Interviewer: A tyrosine following two glycines in a loop marks this site on a bacterial ABC transporter domain-containing protein. The design is a 66-residue minibinder.

Target: MNNTILEIKNLSKKSGSSYRVKNLSMSIPKSCVYGFLGPNGAGKTTTLKMILGLIKKDAGEIKMFGEDVSAKNLLSLLHKTGSLIENPGGYPHLSGLENMQIIAKLKGVNESEIEKALKTVRLYEQKDKKLGAYSLGMKQRLGIAMALLGDPKFLILDEPSNGLDPAGIMEIRNLITSLPKERDITVLISSHLLNEIEQMADYVGIIHKGQMLYQGKLSELESTGENLEQIFLELTGERESL

Starting binder: DEIEEIIKKALKEAREILKKESPEAALEYYWEVIEEIDDPDDPNRGFKIQLFVSGFARLYEEYLKQ

The two are predicted to dock like this:
């Protein structure tokens, strides 16, 4: 059996005559947190959207769950994948529970899955509170709970800590780092915040100007005396900046 | 609940395409819907996408099991 949940070879997306993502390759092991690190505008969200079939790729190959992604199987593979791309949403006048019930119907999952997901993200005790009264951090965790419905083995989160206060960041960090160990879930997160990747990820990939510049296991990088900040600055340094 | 009704209508059309045409045609329709709802000026675009992808993926899974 393949020990990777996602394999990408030479993925590209153009915008006019220039590339938004250029010949990107990526490999994500099962049951880990993979941190996809890069500045805003580097191609992170575009890459995540191509994986999720929200943007058509122009070139390259994607393998998910050991299967080559094609028109015939993309959506069935996405059925086994949870995602939160862009801002979390929902109906502000409905409770957290009521919002979960809407997505659960669409996914074809029962009410017991809702309770499990809400407990996993530590929102069960606030399930009857209106979404409009949720903090941004609570809205983010609710969006992750929606993504967890159906017990996916692959979870894709775009900037999950962005805009949160320190307490919210700690909640998200603790949640994300627990999922591989406690649920056997692989988590791909994107971030422009190096510190968040250092605190959460087992593996890191660095994207800059649409290209993957580095991939590695964070523990091995640290054992060699190098640190992620130095590698990031070397690869994306001032010569590459405006 | 206008967002849910929009998504339900799109999913109903997707089901008909899967039954009467092909998975390739259904995927083209999927792209059309995504392009419409992934509007940068819509604060609810993430929620609309989450609902639509979740529903369409389930429809497709059911189709494959026939």
């Amino acid at each position: 059996m393949n020990n990777t949940i996602l394999e990408i070879k030479n993925l590209s997306k153009k915008s006019g005559s220039s590339y938004r993502v250029k010949n990107l390759s990526m490999s994500i092991p099962k049951s880990c947190v993979y941190g996809f690190l890069g500045p805003n505008g580097a191609g992170k969200t575009t890459t995540l959207k191509m994986i999720l079939g929200l943007i058509k790729k122009d070139a390259g190959e994607i393998k998910m769950f050991g299967e080559d992604v094609s028109a015939k199987n993309l959506l069935s593979l996405l059925h086994k994948t949870g995602s939160l791309i862009e801002n979390p949403g929902g109906y502000p006048h409905l409770s957290g529970l009521e919002n979960m019930q809407i997505i659960a119907k669409l996914k074809g999952v029962n009410e017991s899955e809702i309770e499990k997901a809400l407990k996993t993200v530590r929102l069960y005790e606030q399930k009857d509170k209106k979404l409009g009264a949720y903090s941004l951090g609570m809205k983010q965790r609710l969006g992750i709970a929606m993504a967890l419905l159906g017990d996916p083995k692959f979870l894709i989160l775009d900037e999950p800590s962005n805009g949160l206060d320190p307490a919210g960041i700690m909640e998200i960090r603790n949640l994300i780092t627990s999922l591989p160990k406690e649920r056997d879930i692989t988590v791909l997160i994107s971030s422009h915040l190096l510190n968040e990747i250092e605190q959460m990820a087992d593996y890191v990939g660095i994207i800059h100007k649409g290209q993957m510049l580095y991939q590695g296991k964070l523990s091995e990088l640290e054992s060699t005396g190098e640190n992620l900040e130095q590698i990031f600055l070397e690869l994306t340094g001032e010569r590459e900046s405006l | 609940d206008e967002i849910e009704e929009i998504i339900k209508k799109a999913l109903k059309e997707a089901r008909e395409i899967l039954k009467k045409e092909s998975p390739e045609a259904a995927l083209e329709y999927y792209w059309e819907v995504i392009e419409e709802i992934d509007d940068p000026d819509d604060p609810n675009r993430g929620f609309k996408i989450q609902l639509f992808v979740s529903g369409f993926a389930r429809l497709y899974e059911e189709y494959l099991k026939q």

What is the evidence?

Designer: All structures and outcomes here are computed predictions, with no binding measured.

Interviewer: After Glu24Asp and Leu27Met in its second helix, does the binder bind more or less avidly?

Designer: Apparently neither; predicted binding is unchanged. Position 24 loses a marginal touch on target Ala71 and Lys72, while position 27 keeps target Ala71 and trades Leu74 for Leu75. The starting design remains the current lead.

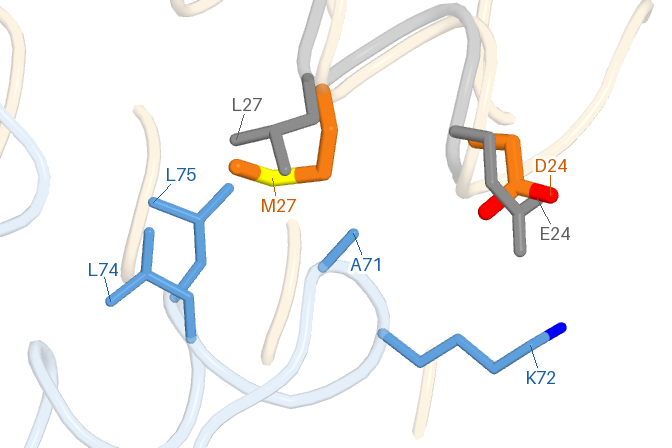
Leu27Met and Glu24Asp near target Ala71, Lys72, Leu74 and Leu75, with old side chains gray, new ones orange and target residues blue. Throughout, dashed lines are the polar contacts of just the one model drawn; the text follows the consensus of the predictions, so the two can differ.

Interviewer: Is the Trp31Tyr variant, in the same helix, tighter or looser than the current lead?

Designer: Neither; modelled affinity is similar, so tryptophan stays for now. It rests against target Leu54 and Lys56, whereas the smaller tyrosine keeps only Lys56.

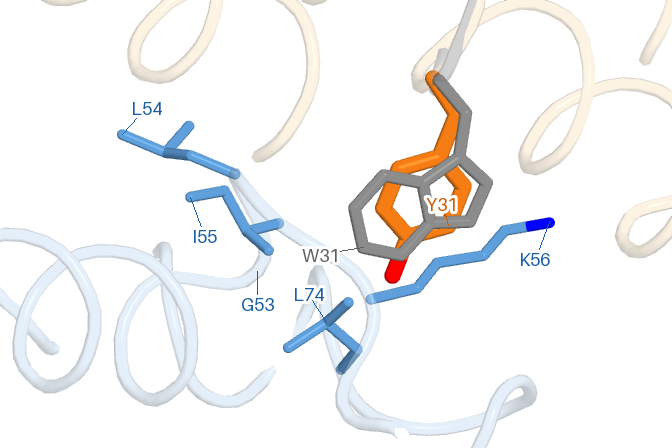
Trp31Tyr beside target Leu54, Ile55 and Lys56.

Interviewer: Should I expect Arg58Met with Leu64Phe, in the third helix, to boost binding?

Designer: No, expect a decline. Binder Arg58 hydrogen-bonds to the backbone of target Lys105 and lies against Lys107 and Gly108; methionine only grazes them. Position 64 goes from brushing target Ser76 to contacting Lys72, and binder Gln50 loses its bond to target Ser83. The lost hydrogen bonds may explain it, but neither mutation is isolated.

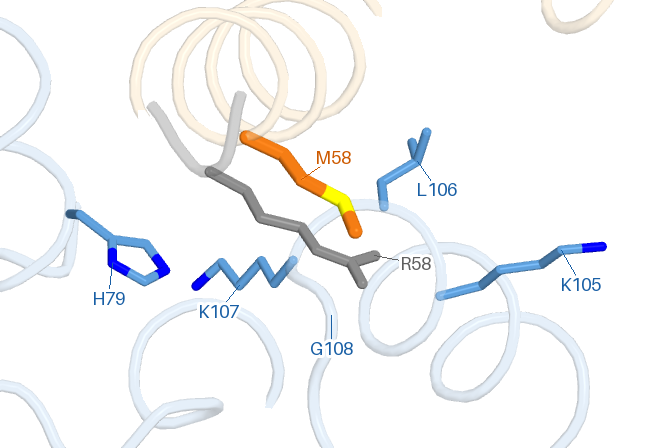
Arg58Met near target Lys105, Lys107 and Gly108.

Interviewer: Are Ala57Arg and Glu61Phe, also in that helix, bad news for binding?

Designer: No, the prediction is good news, and this becomes the current lead. Both original residues touch target His79. The new arginine reaches the backbone of target Leu52 with a hydrogen bond and leans on Leu78, while the phenylalanine covers target Ser76 and His79. Longer reach and a broad ring plausibly fill this area better, though the credit belongs to the pair.

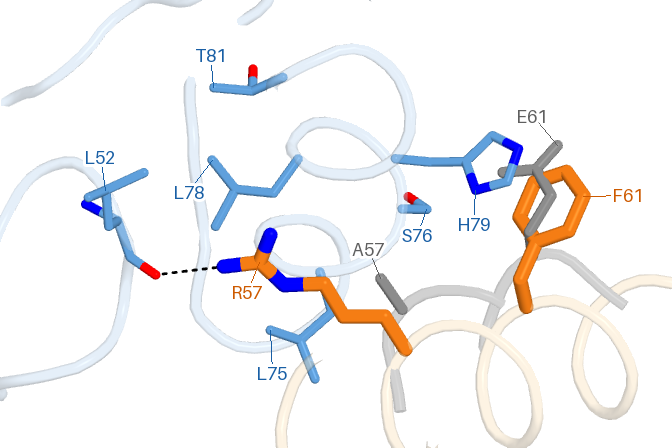
Ala57Arg and Glu61Phe among target Leu52, Ser76, Leu78 and His79.

Interviewer: Might Glu28Tyr, in the second helix, bind more poorly?

Designer: No; predicted binding is similar, and glutamate stays. Either side chain only skims target Lys56 here. Binder Tyr30 also loses its hydrogen bond to target Gly53, at no evident cost.

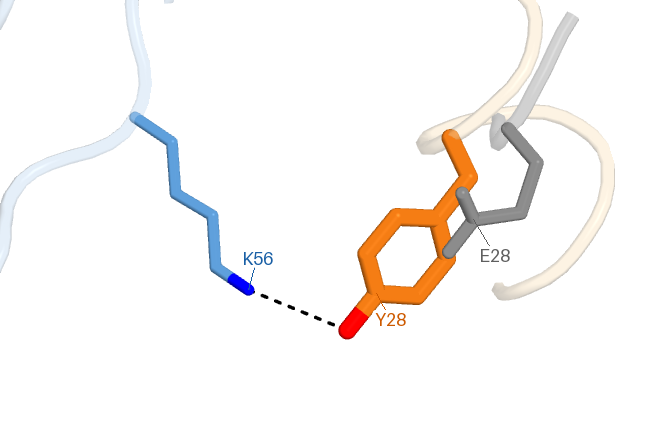
Glu28Tyr beside target Lys56.

Interviewer: After Phe47Ala, in the third helix, is binding more or less avid?

Designer: Far less avid, the prediction suggests. The phenylalanine lies across target Gly89, Gly90 and Tyr91, which alanine hardly reaches. Glycines leave their backbone exposed, probably offering a good seat for a flat ring. Binder Tyr30 and Trp31 also lose some packing.

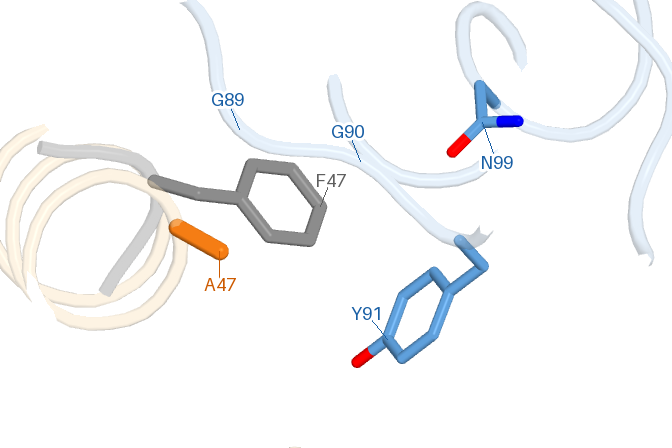
Phe47Ala at target Gly89, Gly90 and Tyr91.

Interviewer: Is Phe47Trp with Arg58Val tighter or looser than the current lead?

Designer: Looser, as modelled. Tryptophan keeps the loop contacts and adds target Ile103 and Met146. Valine still meets target Lys107 but gives up Gly108 and the Lys105 backbone bond. That echoes the earlier loss of arginine, although the bulkier ring could contribute too.

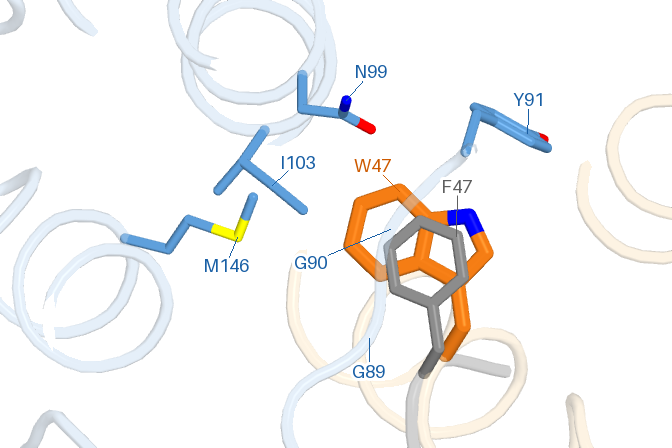
Phe47Trp near target Gly89, Gly90, Tyr91, Ile103 and Met146.

Interviewer: Should I expect a boost from Trp31Tyr, now on the lead carrying Arg57 and Phe61?

Designer: Yes, a boost is predicted, and this becomes the current lead. Tryptophan here contacts target Leu54, Ile55 and Lys56; tyrosine retains Ile55 and Lys56. Those contacts don't explain the gain, but the same mutation can evidently fare differently on a different background.

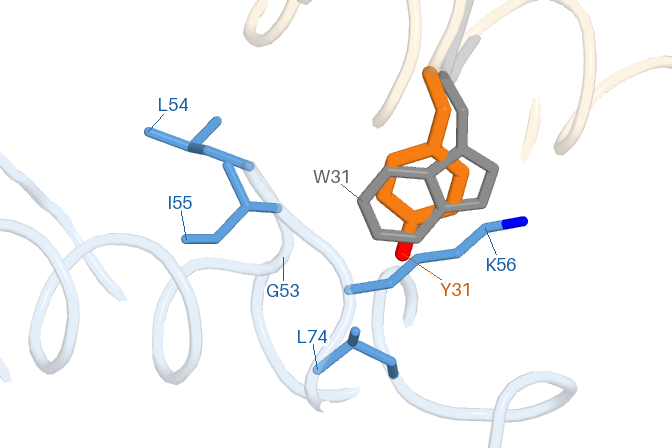
Trp31Tyr alongside target Leu54, Ile55 and Lys56.

Interviewer: Is Ser54Leu, in the third helix, bad news?

Designer: Yes, predicted binding weakens. Serine touches target Lys107, and leucine adds Ile103 and Leu106. More contact need not mean a better fit; perhaps this spot has too little room for the bulk.

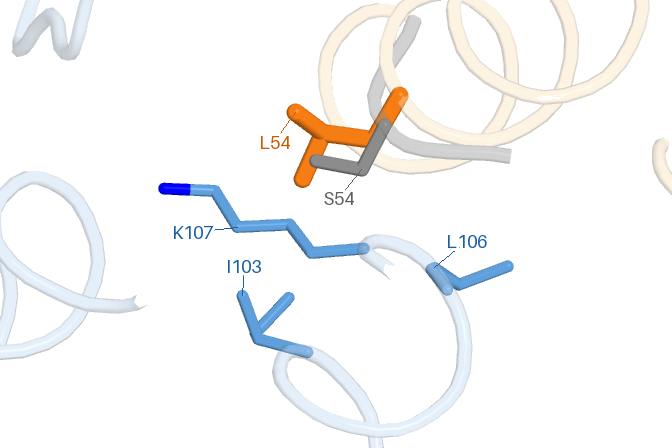
Ser54Leu against target Ile103, Leu106 and Lys107.

Interviewer: Might Tyr30Arg, in the second helix, bind more poorly?

Designer: Yes, much poorer binding is expected. Tyrosine hydrogen-bonds to the backbone of target Gly53 and rests on Leu75. With arginine, the binder cannot be placed reliably, so there are no new contacts to interpret.

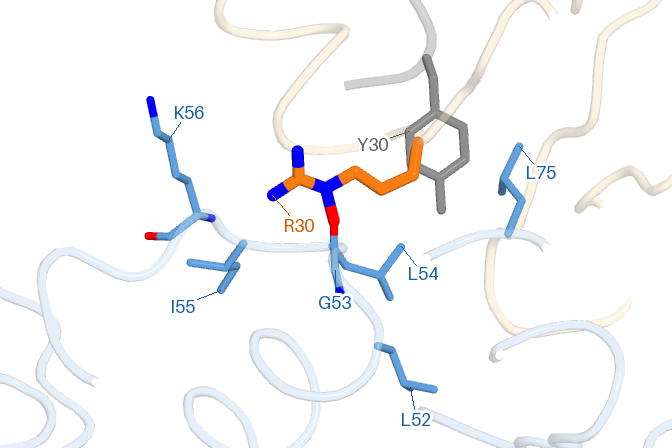
Tyr30Arg near target Gly53 and Leu75.

Interviewer: With Tyr30Arg and Ser54Leu together, is binding more or less avid?

Designer: Far less avid, by prediction. The current lead meets target Gly53, Leu75 and Lys107 through these positions, but the variant's placement is too uncertain to say what survives. Leucine offers no rescue.

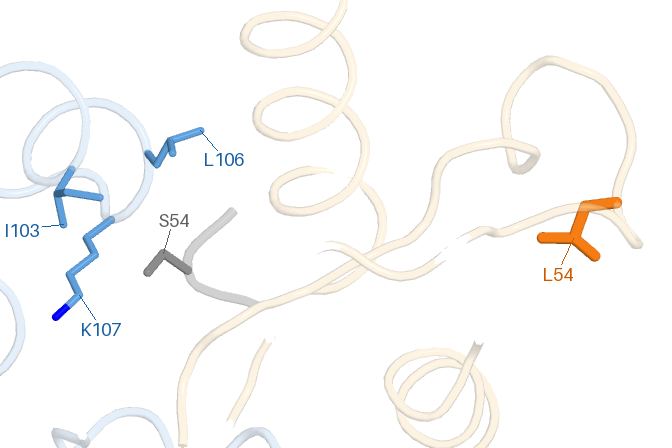
Ser54Leu near target Ile103, Leu106 and Lys107, with the variant laid onto the earlier design's pose.

Interviewer: Is Tyr30Arg with the loop mutation Asn44Leu tighter or looser?

Designer: Neither; computed affinity about matches the current lead, which stays. Binder Arg30 bonds to the backbones of target Leu52 and Gly53, and Leu44 brushes target Gly90, where asparagine has no lasting contact. Binder Arg57 loses target Leu52 and Leu78, while binder Glu2 and Ile3 gain target His93 and Glu98, respectively. These gains and losses may balance.

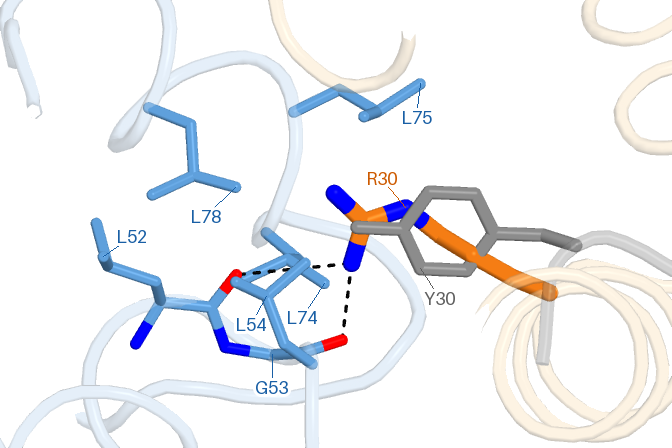
Tyr30Arg beside target Leu52, Gly53 and Leu75.

Interviewer: Should I expect Tyr30Arg with Tyr63Trp to boost binding?

Designer: No, expect a steep decline. Binder Tyr63, in the third helix, has no stable target contact to begin with. Tyr30, which meets target Gly53 and Leu75, is again replaced, and no trustworthy arrangement of the complex emerges.

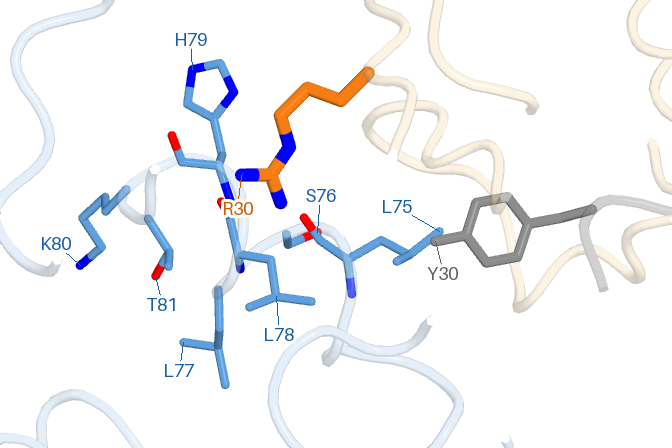
Tyr30Arg with target Leu75 through Thr81, the variant superimposed on the earlier design's pose.

Interviewer: Is Asn44Leu alone bad news?

Designer: Yes, for predicted binding it is. Neither residue holds a target contact, so the interface gives no explanation. Its ability to offset Tyr30Arg does not make it useful alone.

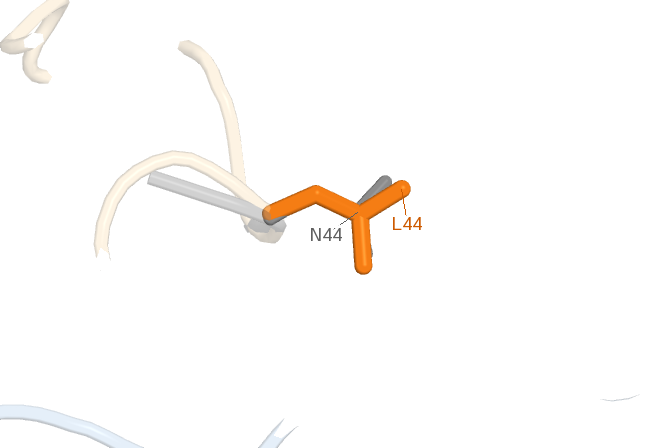
Asn44Leu, with no target residue close enough to draw.

Interviewer: Might Asn44Leu with Ala25Lys, in the second helix, bind more poorly?

Designer: Yes, poorer binding is expected. Neither position steadily engages the target before or after. The result resembles Asn44Leu alone, again without an explanation in the contacts.

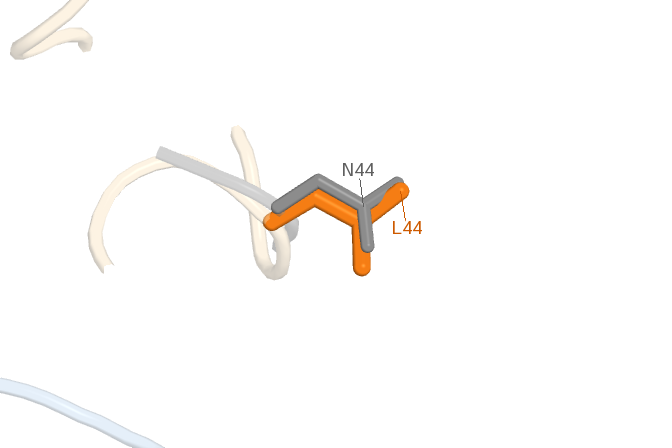
Asn44Leu in the paired variant, with no target residue near enough to show.

Interviewer: After Glu28Asp, is binding more or less avid?

Designer: Apparently neither; modelled binding looks unchanged, and glutamate stays. In the current lead it forms a salt bridge with target Lys56, which the shorter aspartate loses. That bridge seems dispensable.

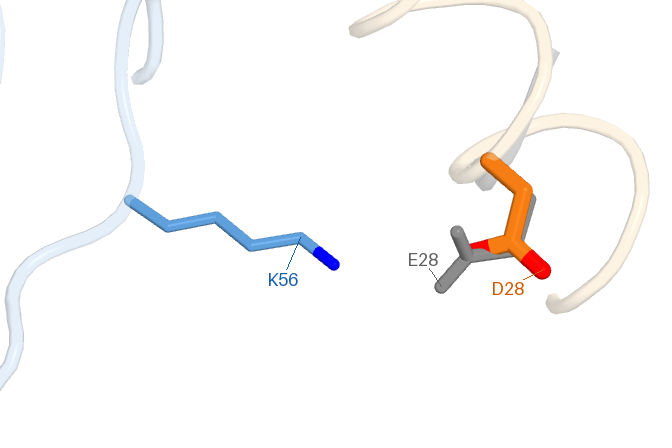
Glu28Asp near target Lys56.

Interviewer: Is Asp1Asn, at the binder's amino terminus, tighter or looser?

Designer: Neither, by prediction, so it is not kept. Aspartate grazes target Tyr91, and asparagine grazes Tyr91 and His93. Such light contact probably makes the charge unimportant.

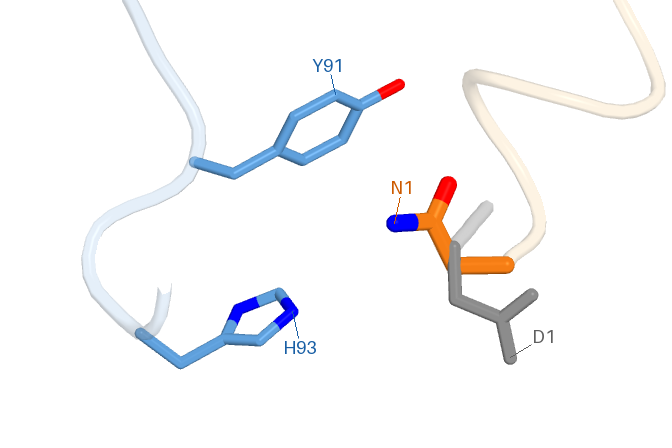
Asp1Asn near target Tyr91 and His93.

Interviewer: Which design comes out best overall?

Designer: The one carrying Trp31Tyr, Ala57Arg and Glu61Phe. It is predicted to bind better than the start, with a confidently modelled interface.

Final binder: DEIEEIIKKALKEAREILKKESPEAALEYYYEVIEEIDDPDDPNRGFKIQLFVSGFRRLYFEYLKQ

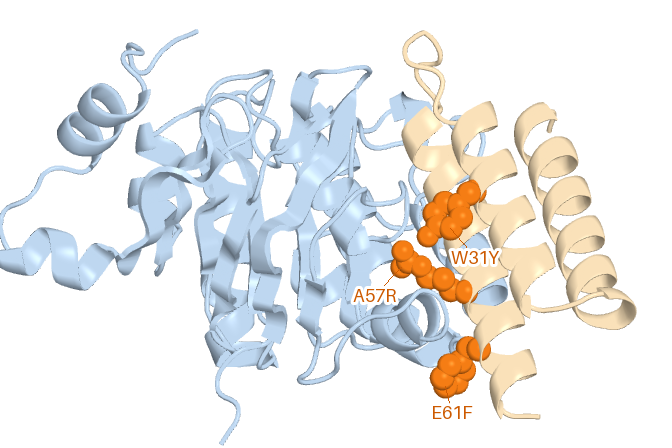
The final complex, with the target pale blue, the binder pale orange and side chains that differ from the start as orange spheres.

Interviewer: What does this target want from a binder?

Designer: The predictions favor aromatic packing combined with hydrogen bonds to exposed target backbone. The clearest case is binder Phe47 over the target loop from Gly89 to Tyr91. Tyrosine suits binder position 30, against target Gly53 and Leu75, and also position 31, against target Ile55 and Lys56, once the binder has Arg57 and Phe61. That pair is favored together, reaching target Leu52, Ser76, Leu78 and His79. Binder Arg58 appears worth keeping for its bond to target Lys105, though it is only ever replaced alongside another mutation.

On the binder, the predictions disfavor shrinking position 47 to alanine, enlarging Ser54 to leucine, and introducing either Arg30 or Leu44 without the other. Positions 1, 24, 27 and 28 tolerate the substitutions tried, with no predicted gain.